# A nanobody against a DUF2132 protein, side chain by side chain

The starting design is a 122-residue nanobody that sits with its CDR2 and CDR3 against the helices and loops of a DUF2132 domain-containing protein from Pseudomonadota. Every structure and binding effect described here is computed, and none has been measured.

Target: MNQTSKDPLHGKKLADILDELLDYYGGFDGLSREVDIRCFCIDPSVKSSLKFLRTTPWAREKVESLYLYVLRQKAKAAKQAALESENE

Starting nanobody: QVQLVESGGGLVQPGGSLRLSCAASGFTFDDYLMGWYRQAPGKQRELVARFFINGRTDYADSVKGRFTISGDNAKNTVYLQMNSLKPEDTAVYYCNARVLLTADRPEPEDYWGQGTQVTVSS

Co-folded model of the target and the binder:
Amino acid sequence: MNQTSKDPLHGKKLADILDELLDYYGGFDGLSREVDIRCFCIDPSVKSSLKFLRTTPWAREKVESLYLYVLRQKAKAAKQAALESENE
Amino acid sequence: QVQLVESGGGLVQPGGSLRLSCAASGFTFDDYLMGWYRQAPGKQRELVARFFINGRTDYADSVKGRFTISGDNAKNTVYLQMNSLKPEDTAVYYCNARVLLTADRPEPEDYWGQGTQVTVSS
Repeated sequence: MNQTSKDPLHGKKLADILDELLDYYGGFDGLSREVDIRCFCIDPSVKSSLKFLRTTPWAREKVESLYLYVLRQKAKAAKQAALESENE
Repeated sequence: QVQLVESGGGLVQPGGSLRLSCAASGFTFDDYLMGWYRQAPGKQRELVARFFINGRTDYADSVKGRFTISGDNAKNTVYLQMNSLKPEDTAVYYCNARVLLTADRPEPEDYWGQGTQVTVSS
């Protein structure tokens, strides 16, 4: 019954996902290198981007997929850092 | 029909300069992100620089401070000024036009020029 246990984004707000991506990539300049959505490239703002993502399912899916990639990269980095600490 | 025509490649000594041009036709710059990529023998094609219609630019780390991308919207032309050239910059340079995705245009679409050879002899 608990289908949400297989959805790592369950309960995650889109605004939080966008904020975390902006932090990870260093703002819209970095984010737009990863995803060529016009509103990330031309006069971007958090407000306009959220409006677009909330009304555009394929765009939301691209952003969510990128977020999952970022989570994997953060986990990989944390594992490597822990491993290096133990060996020193 | 979208066409991209590159020019300005050639042979240059290390430390020299070249200016690449890409004339575009068949679309408006409003709809596309313009850029330059390069491919050296045996390597994957890599981003060099991107130019946005609002004047924003983006560069690969390896070329920052040496290369400058610019655009002339009236002529539908994008330029790449390459200074302080190194043997490592030797590659075929390709102009690219990539669609900016919108609700009305959700599918990725790329156009490529034929490429222009840049050789930095050491």

Numbering runs sequentially along each chain and follows no antibody scheme. In CDR2, Arg50, Arg56 and Asp58 form salt bridges with the target's Asp36, Asp29 and Arg33, respectively, while Phe52 and Asn54 lie against the target loop around Ile42. From CDR3, Arg98 also pairs with Asp36, and Leu100, Leu101 and Thr102 follow the target's Asp36 to Arg38 segment. The nanobody's Pro106 rests on target Trp58.

Each mutant is made from the best design so far, the current lead, and compared with it.

## CDR3 and CDR1 around the target's Asp36

The first swap, L100F, replaces a CDR3 leucine that lies against the target's Arg38 and Cys41. Predicted affinity falls. The phenylalanine keeps both contacts and also reaches Ile42, but the nanobody's Arg56 loses its hydrogen bond to the backbone of target Asp29. Making room for the ring may shift CDR2.

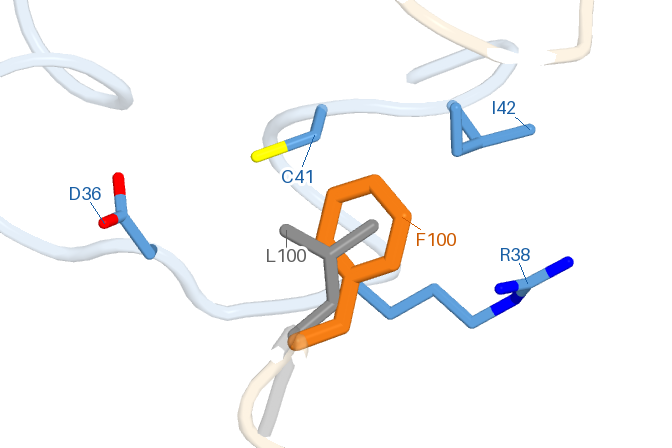
L100F near target Asp36, Arg38, Cys41 and Ile42, with the old side chain in gray, the new one in orange and target residues in blue. Dashes in these pictures mark polar contacts in a single prediction; the description keeps to bonds found in a majority of the models.

R98A trims away the CDR3 arginine that leans on target Asp36 and forms a salt bridge with it. The result is a steep fall in predicted affinity. The mutant cannot be placed reliably on the target, so there are no new contacts to read. Presumably alanine leaves the aspartate short of a useful positive neighbor.

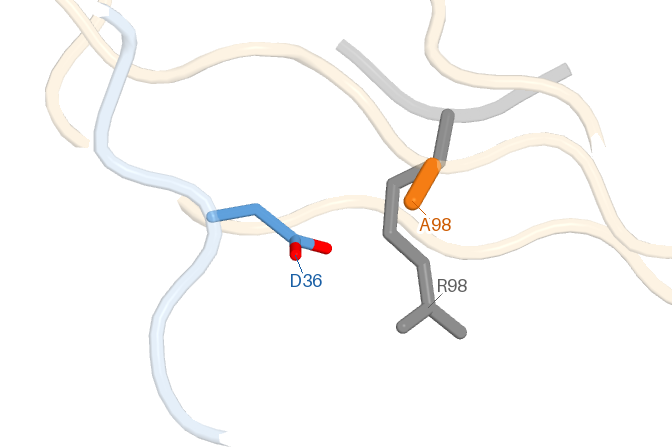
R98A beside the target's Asp36.

In CDR1, L33Y puts a tyrosine in place of a leucine that only grazes target Asp36. Predicted affinity rises, and this mutant becomes the current lead. The tyrosine hardly touches Asp36 either, and the differences lie elsewhere. The nanobody's Asp31 gains a salt bridge to target Arg38 and its framework Leu47 meets target Arg33, while its Arg56 gives up the hydrogen bond to the Asp29 backbone. The larger side chain may help indirectly, by adjusting how the nanobody sits.

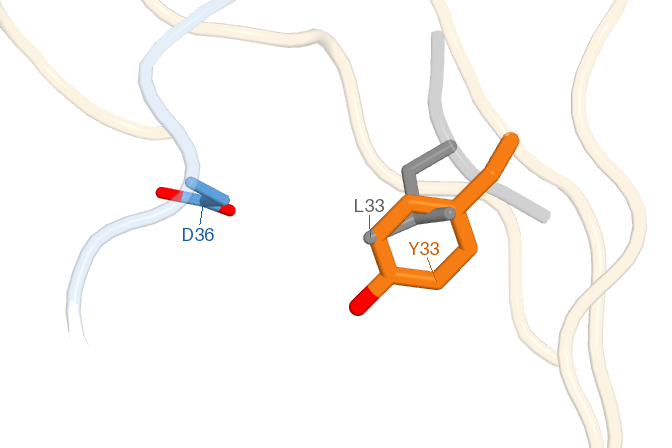
L33Y, shown with target Asp36.

L101Y alters a CDR3 leucine that nestles among the target's Asp36, Ile37, Trp58 and Lys62, with its main chain hydrogen-bonded to that of Asp36 and Arg38. Predicted affinity falls sharply, and no dependable binding mode emerges. Tyrosine is probably a poor fit for this partly hydrophobic niche, and a misfit could also pull the paired backbones apart.

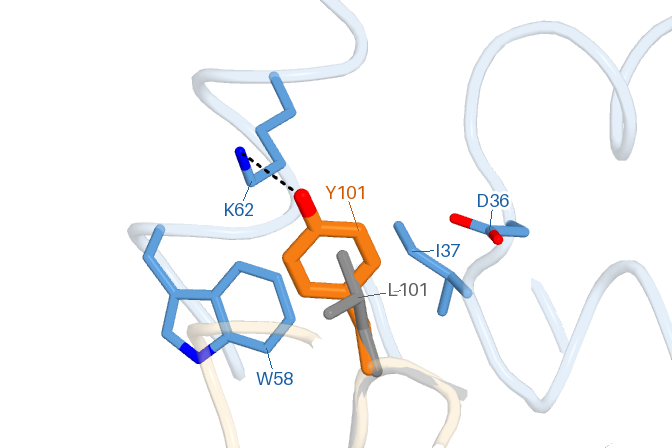
L101Y among target Asp36, Ile37, Trp58 and Lys62.

With R98K, the arginine salt-bridged to target Asp36 becomes a lysine. This brings a rise in predicted affinity, so the current lead now carries L33Y/R98K. Lys98 makes only glancing contact with Asp36, but the nanobody's Tyr33 now presses against that aspartate and hydrogen-bonds to it. Target Arg38 trades its contacts with the nanobody's Asp31 for a hydrogen bond to the backbone of neighboring Asp30. Given the alanine result, a reasonable reading is that lysine keeps a positive charge nearby while leaving room for the tyrosine.

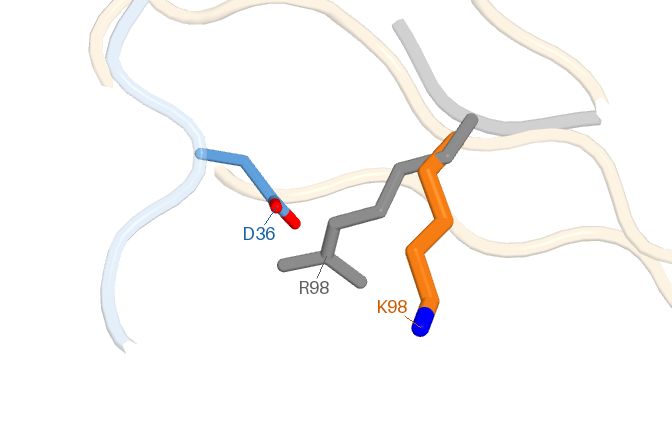
R98K next to target Asp36.

## CDR2 and the target from Asp29 to Ile42

D58K reverses the charge of a CDR2 aspartate that pairs with target Arg33 but also sits near the like-charged Asp29. Predicted affinity falls a long way, and the position of the nanobody becomes uncertain. Any attraction between the lysine and Asp29 seems to be outweighed by turning the Arg33 salt bridge into a repulsion.

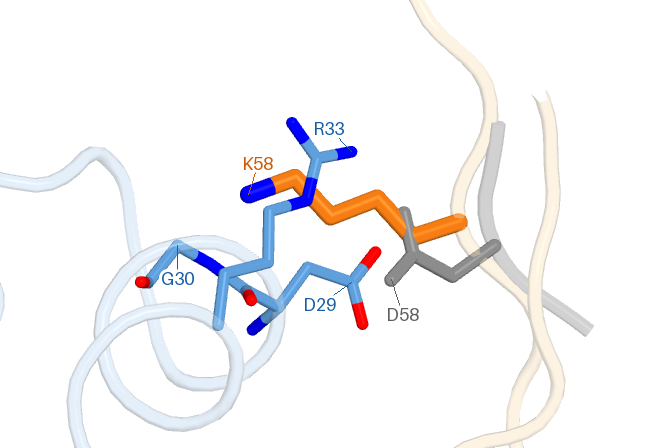
D58K laid onto the current lead's pose, with target Asp29, Gly30 and Arg33.

In the current lead, the nanobody's Arg50 hydrogen-bonds to target Ser32 and to the backbone of Asp29 and Ser32, and it lies against Arg33 despite their shared charge. R50E makes it acidic, and predicted affinity falls heavily. The glutamate finds no stable partner. The interface rearranges, with the nanobody's Ile53 replacing its Phe52 against target Ile42 and its Arg56 coming close to target Arg33. Glutamate is shorter and cannot donate hydrogen bonds to backbone carbonyls, which likely matters more than complementing Arg33.

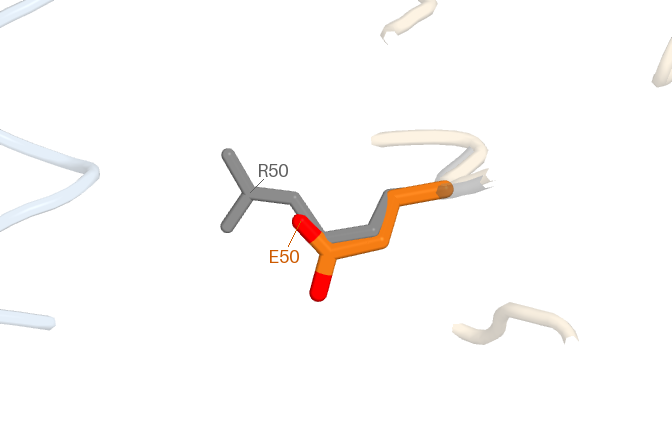
R50E with the earlier nanobody laid onto the new pose, where no target residue is near enough to be drawn.

F52W enlarges the nanobody's Phe52, whose ring covers target Cys41 and Ile42. There is a large fall in predicted affinity. The tryptophan merely brushes Cys41 and no longer holds Ile42. Some packing is gained elsewhere, but the nanobody's Arg50 loses its hydrogen bonds to the target backbone, suggesting that the indole is too bulky for CDR2 to settle as before.

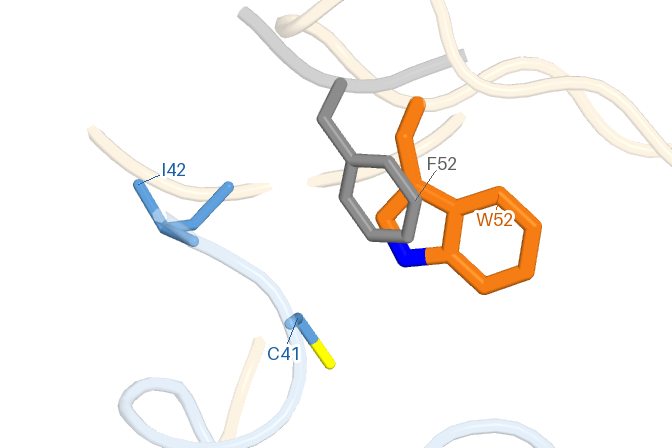
F52W with the target's Cys41 and Ile42.

## The helical contacts at target Trp58 and Ser32

P106V exchanges the CDR3 proline resting on target Trp58 for a valine. Predicted affinity falls markedly. Valine still touches Trp58, yet in CDR1 Tyr33 lets go of target Asp36 and Asp30 loses its bond to target Arg38. The proline's rigidity may hold CDR3 in a shape on which those contacts depend.

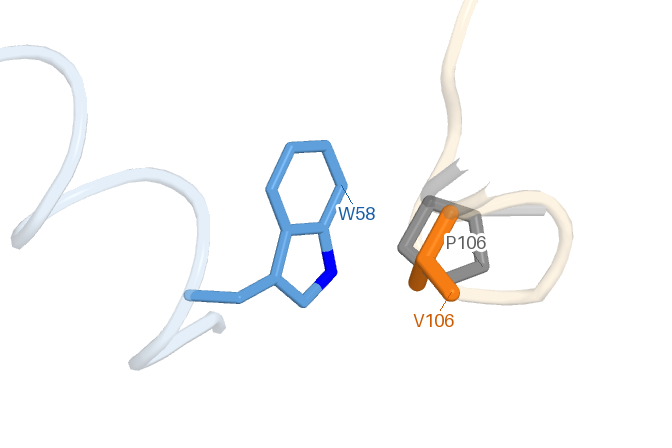
P106V against target Trp58.

R50F puts an aromatic ring in place of the arginine that bonds to target Asp29 and Ser32 and lies along Arg33. The mutant falls far below the current lead in predicted affinity and has no well-defined placement. A ring could in principle stack on Arg33, but like glutamate it cannot donate the arginine's hydrogen bonds, which look like the important contribution here.

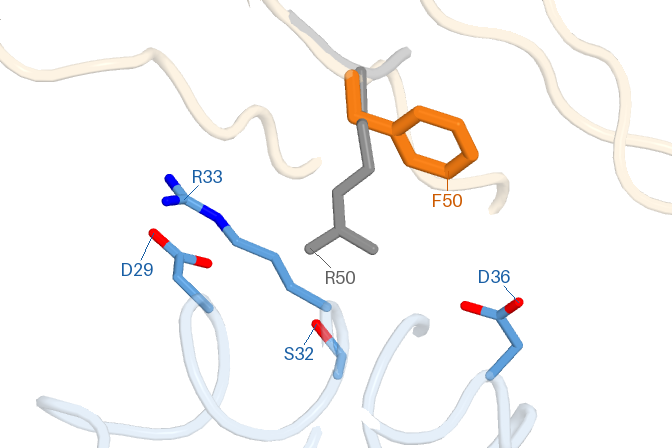
R50F superposed on the current lead's pose, with target Asp29, Ser32, Arg33 and Asp36.

## Along the target's Asp36 to Arg38 loop

The nanobody's Thr102 sits against target Arg38, and T102V replaces its hydroxyl with a methyl group. Predicted affinity falls steeply, leaving no trustworthy model of the complex. Since the two side chains are nearly the same size, the hydroxyl probably matters, perhaps for solvation or loop shape. It makes no evident hydrogen bond to the target, so the contacts do not settle the question.

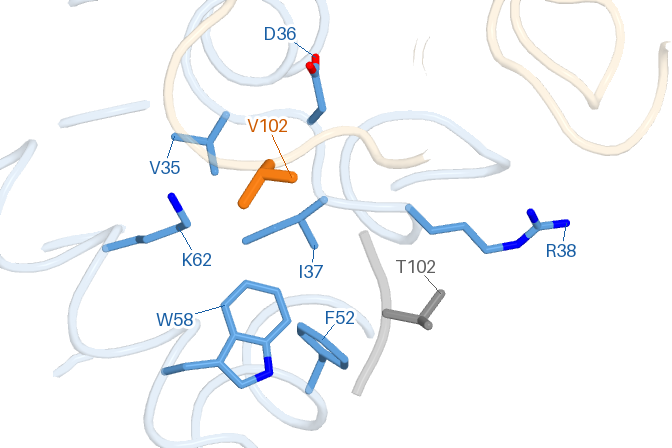
T102V laid onto the current lead's pose, with target residues including Asp36, Ile37, Arg38 and Trp58.

L101H introduces a histidine where leucine touches target Asp36, Ile37 and Trp58 and pairs with the target backbone. The fall in predicted affinity is large, and the docking is unresolved. As with tyrosine, a flat, more polar ring appears to be a poor substitute for a branched aliphatic side chain.

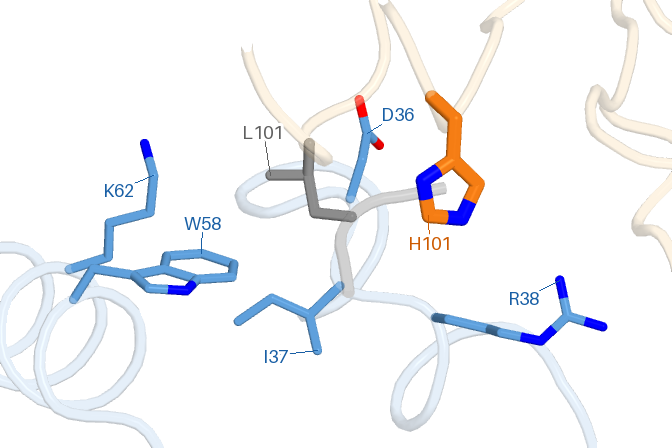
L101H superposed on the current lead's pose, amid target Asp36, Ile37, Arg38, Trp58 and Lys62.

Y33L restores the original CDR1 leucine while keeping Lys98, removing the tyrosine that hydrogen-bonds to target Asp36. Predicted affinity falls. The leucine just skims target Cys41, and the nanobody's Asp30 loses its bond to Arg38, although Leu101 regains contact with target Lys62. Tyrosine is thus favored over leucine with either arginine or lysine at position 98, here plausibly through its hold on Asp36.

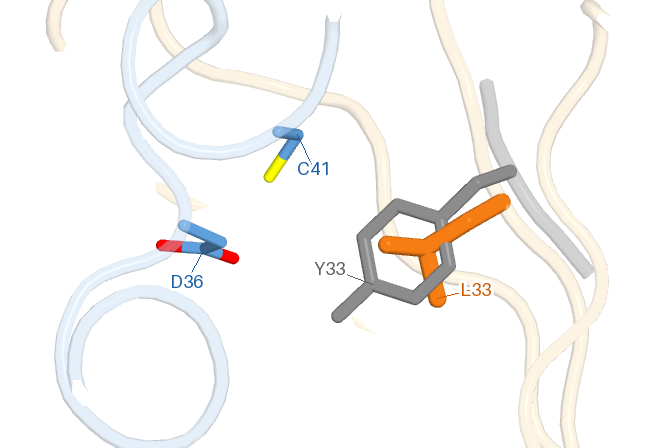
Y33L with target Asp36 and Cys41.

L100F is now made on the L33Y/R98K background, where the leucine still lies against target Arg38 and Cys41. This time predicted affinity falls sharply. The ring again adds target Ile42, and no other contact changes. The contacts do not explain the loss, but they show that touching more of the target need not improve a design.

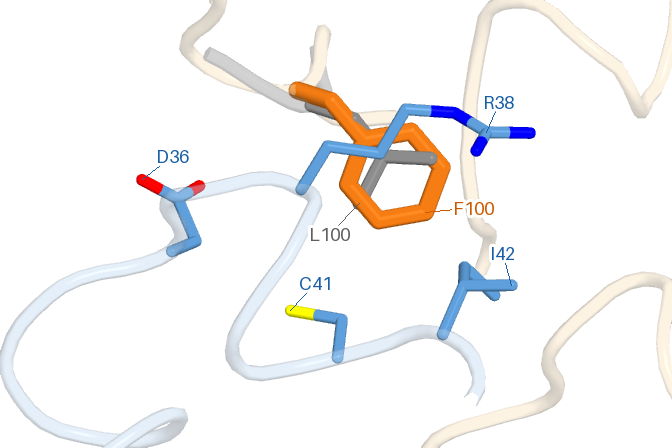
L100F in the L33Y/R98K background, near target Asp36, Arg38, Cys41 and Ile42.

Y33D places an aspartate where the nanobody's tyrosine bonds to target Asp36. A large fall in predicted affinity follows. The two carboxylates now sit close together and probably repel. The nanobody's Arg50 and Asp31 pick up salt bridges to target Asp36 and Arg38, respectively, but its Asp30 and Leu47 lose their contacts with Arg38 and Arg33.

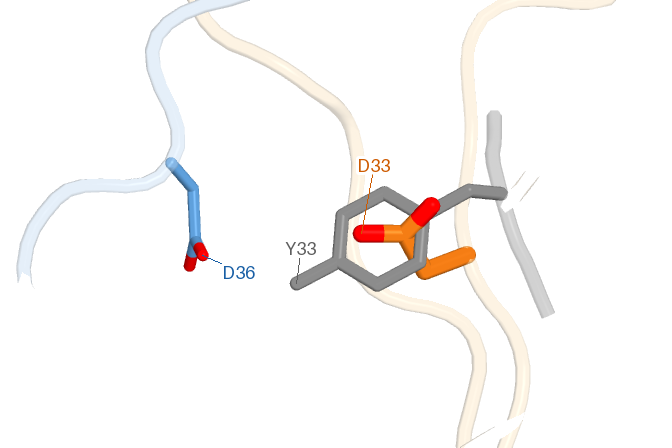
Y33D beside target Asp36.

In CDR3, Ala103 lies at the edge of contact with the target's own Phe52, Thr56 and Trp58. A103T gives it a larger, branched side chain. Predicted affinity falls far, and the mutant has no convincing placement. There may be less room here than the light contact suggests, or branching may distort the loop.

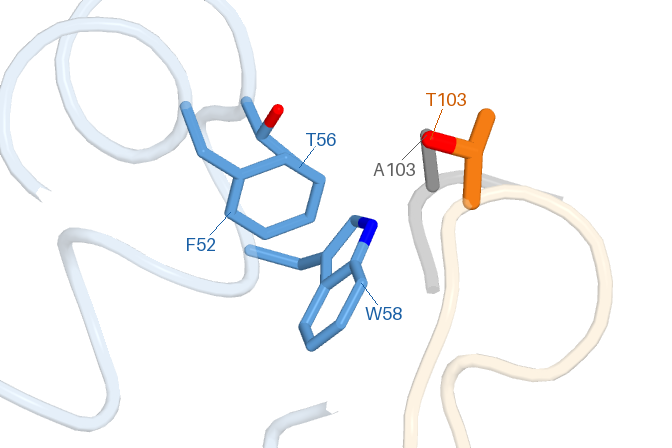
A103T facing the target's Phe52, Thr56 and Trp58.

L100T substitutes a shorter, polar residue for the leucine spanning target Arg38 and Cys41. Predicted affinity falls heavily, with no reliable pose to inspect. Threonine probably covers too little of this surface. Together with the phenylalanine results, that points to a need for a nonpolar side chain of about leucine's size.

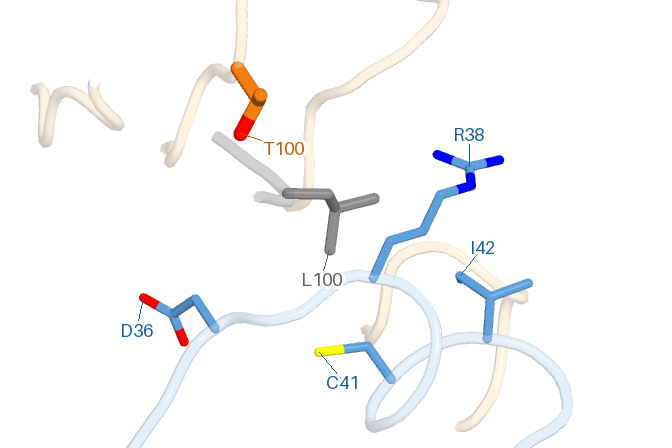
L100T laid onto the current lead's pose, with target Asp36, Arg38, Cys41 and Ile42.

T102Y replaces the threonine next to target Arg38 with a residue that carries its hydroxyl on a large ring. Predicted affinity falls by a wide margin, and the binding geometry is left uncertain. Valine keeps the size and tyrosine keeps a hydroxyl, so the position may need to be both small and polar.

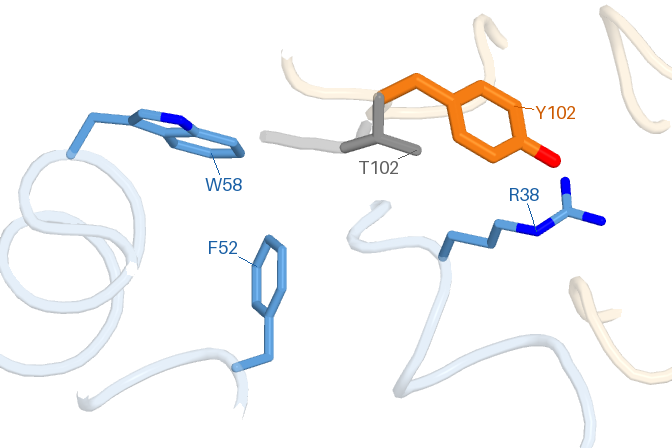
T102Y superposed on the current lead's pose, with target Arg38, Phe52 and Trp58.

## The interface as a whole

The best design is L33Y/R98K. Its predicted affinity is far above that of the starting nanobody, though the modelled interface is only moderately confident.

Final nanobody: QVQLVESGGGLVQPGGSLRLSCAASGFTFDDYYMGWYRQAPGKQRELVARFFINGRTDYADSVKGRFTISGDNAKNTVYLQMNSLKPEDTAVYYCNAKVLLTADRPEPEDYWGQGTQVTVSS

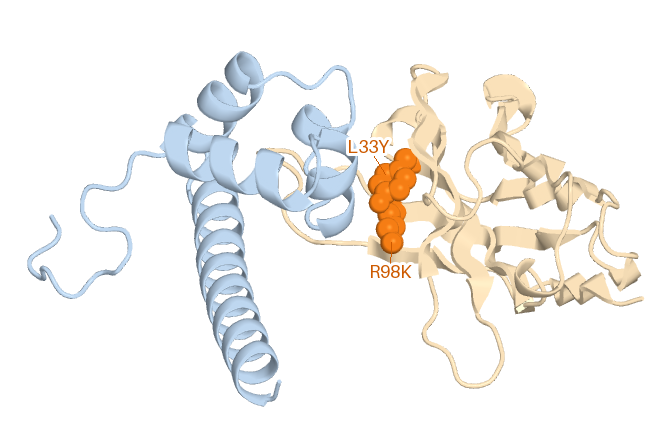
The final complex, with the target in pale blue, the nanobody in pale orange and the changed side chains, Tyr33 and Lys98, as orange spheres.

The predictions favor a binder built around the target's Asp36 to Arg38 loop. Asp36 is best met by a tyrosine at nanobody position 33, with a lysine nearby at 98. In CDR3, they favor leucine at 100 across target Arg38 and Cys41, and leucine at 101 against Ile37 and Trp58, with its backbone paired to the target's. A small polar Thr102, a compact Ala103 and a rigid Pro106 complete that side.

In CDR2, the preferred residues are a hydrogen-bond-donating arginine at 50 for target Asp29 and Ser32, a phenylalanine at 52 over Cys41 and Ile42, and an aspartate at 58 opposite Arg33.

The predictions argue against rings at nanobody positions 100 to 102, extra bulk at 52 or 103, an acid at 33, charge reversal at 50 or 58, and truncation to alanine at 98. These preferences rest on only a few substitutions, and the reasons are least certain where a mutant could not be placed on the target.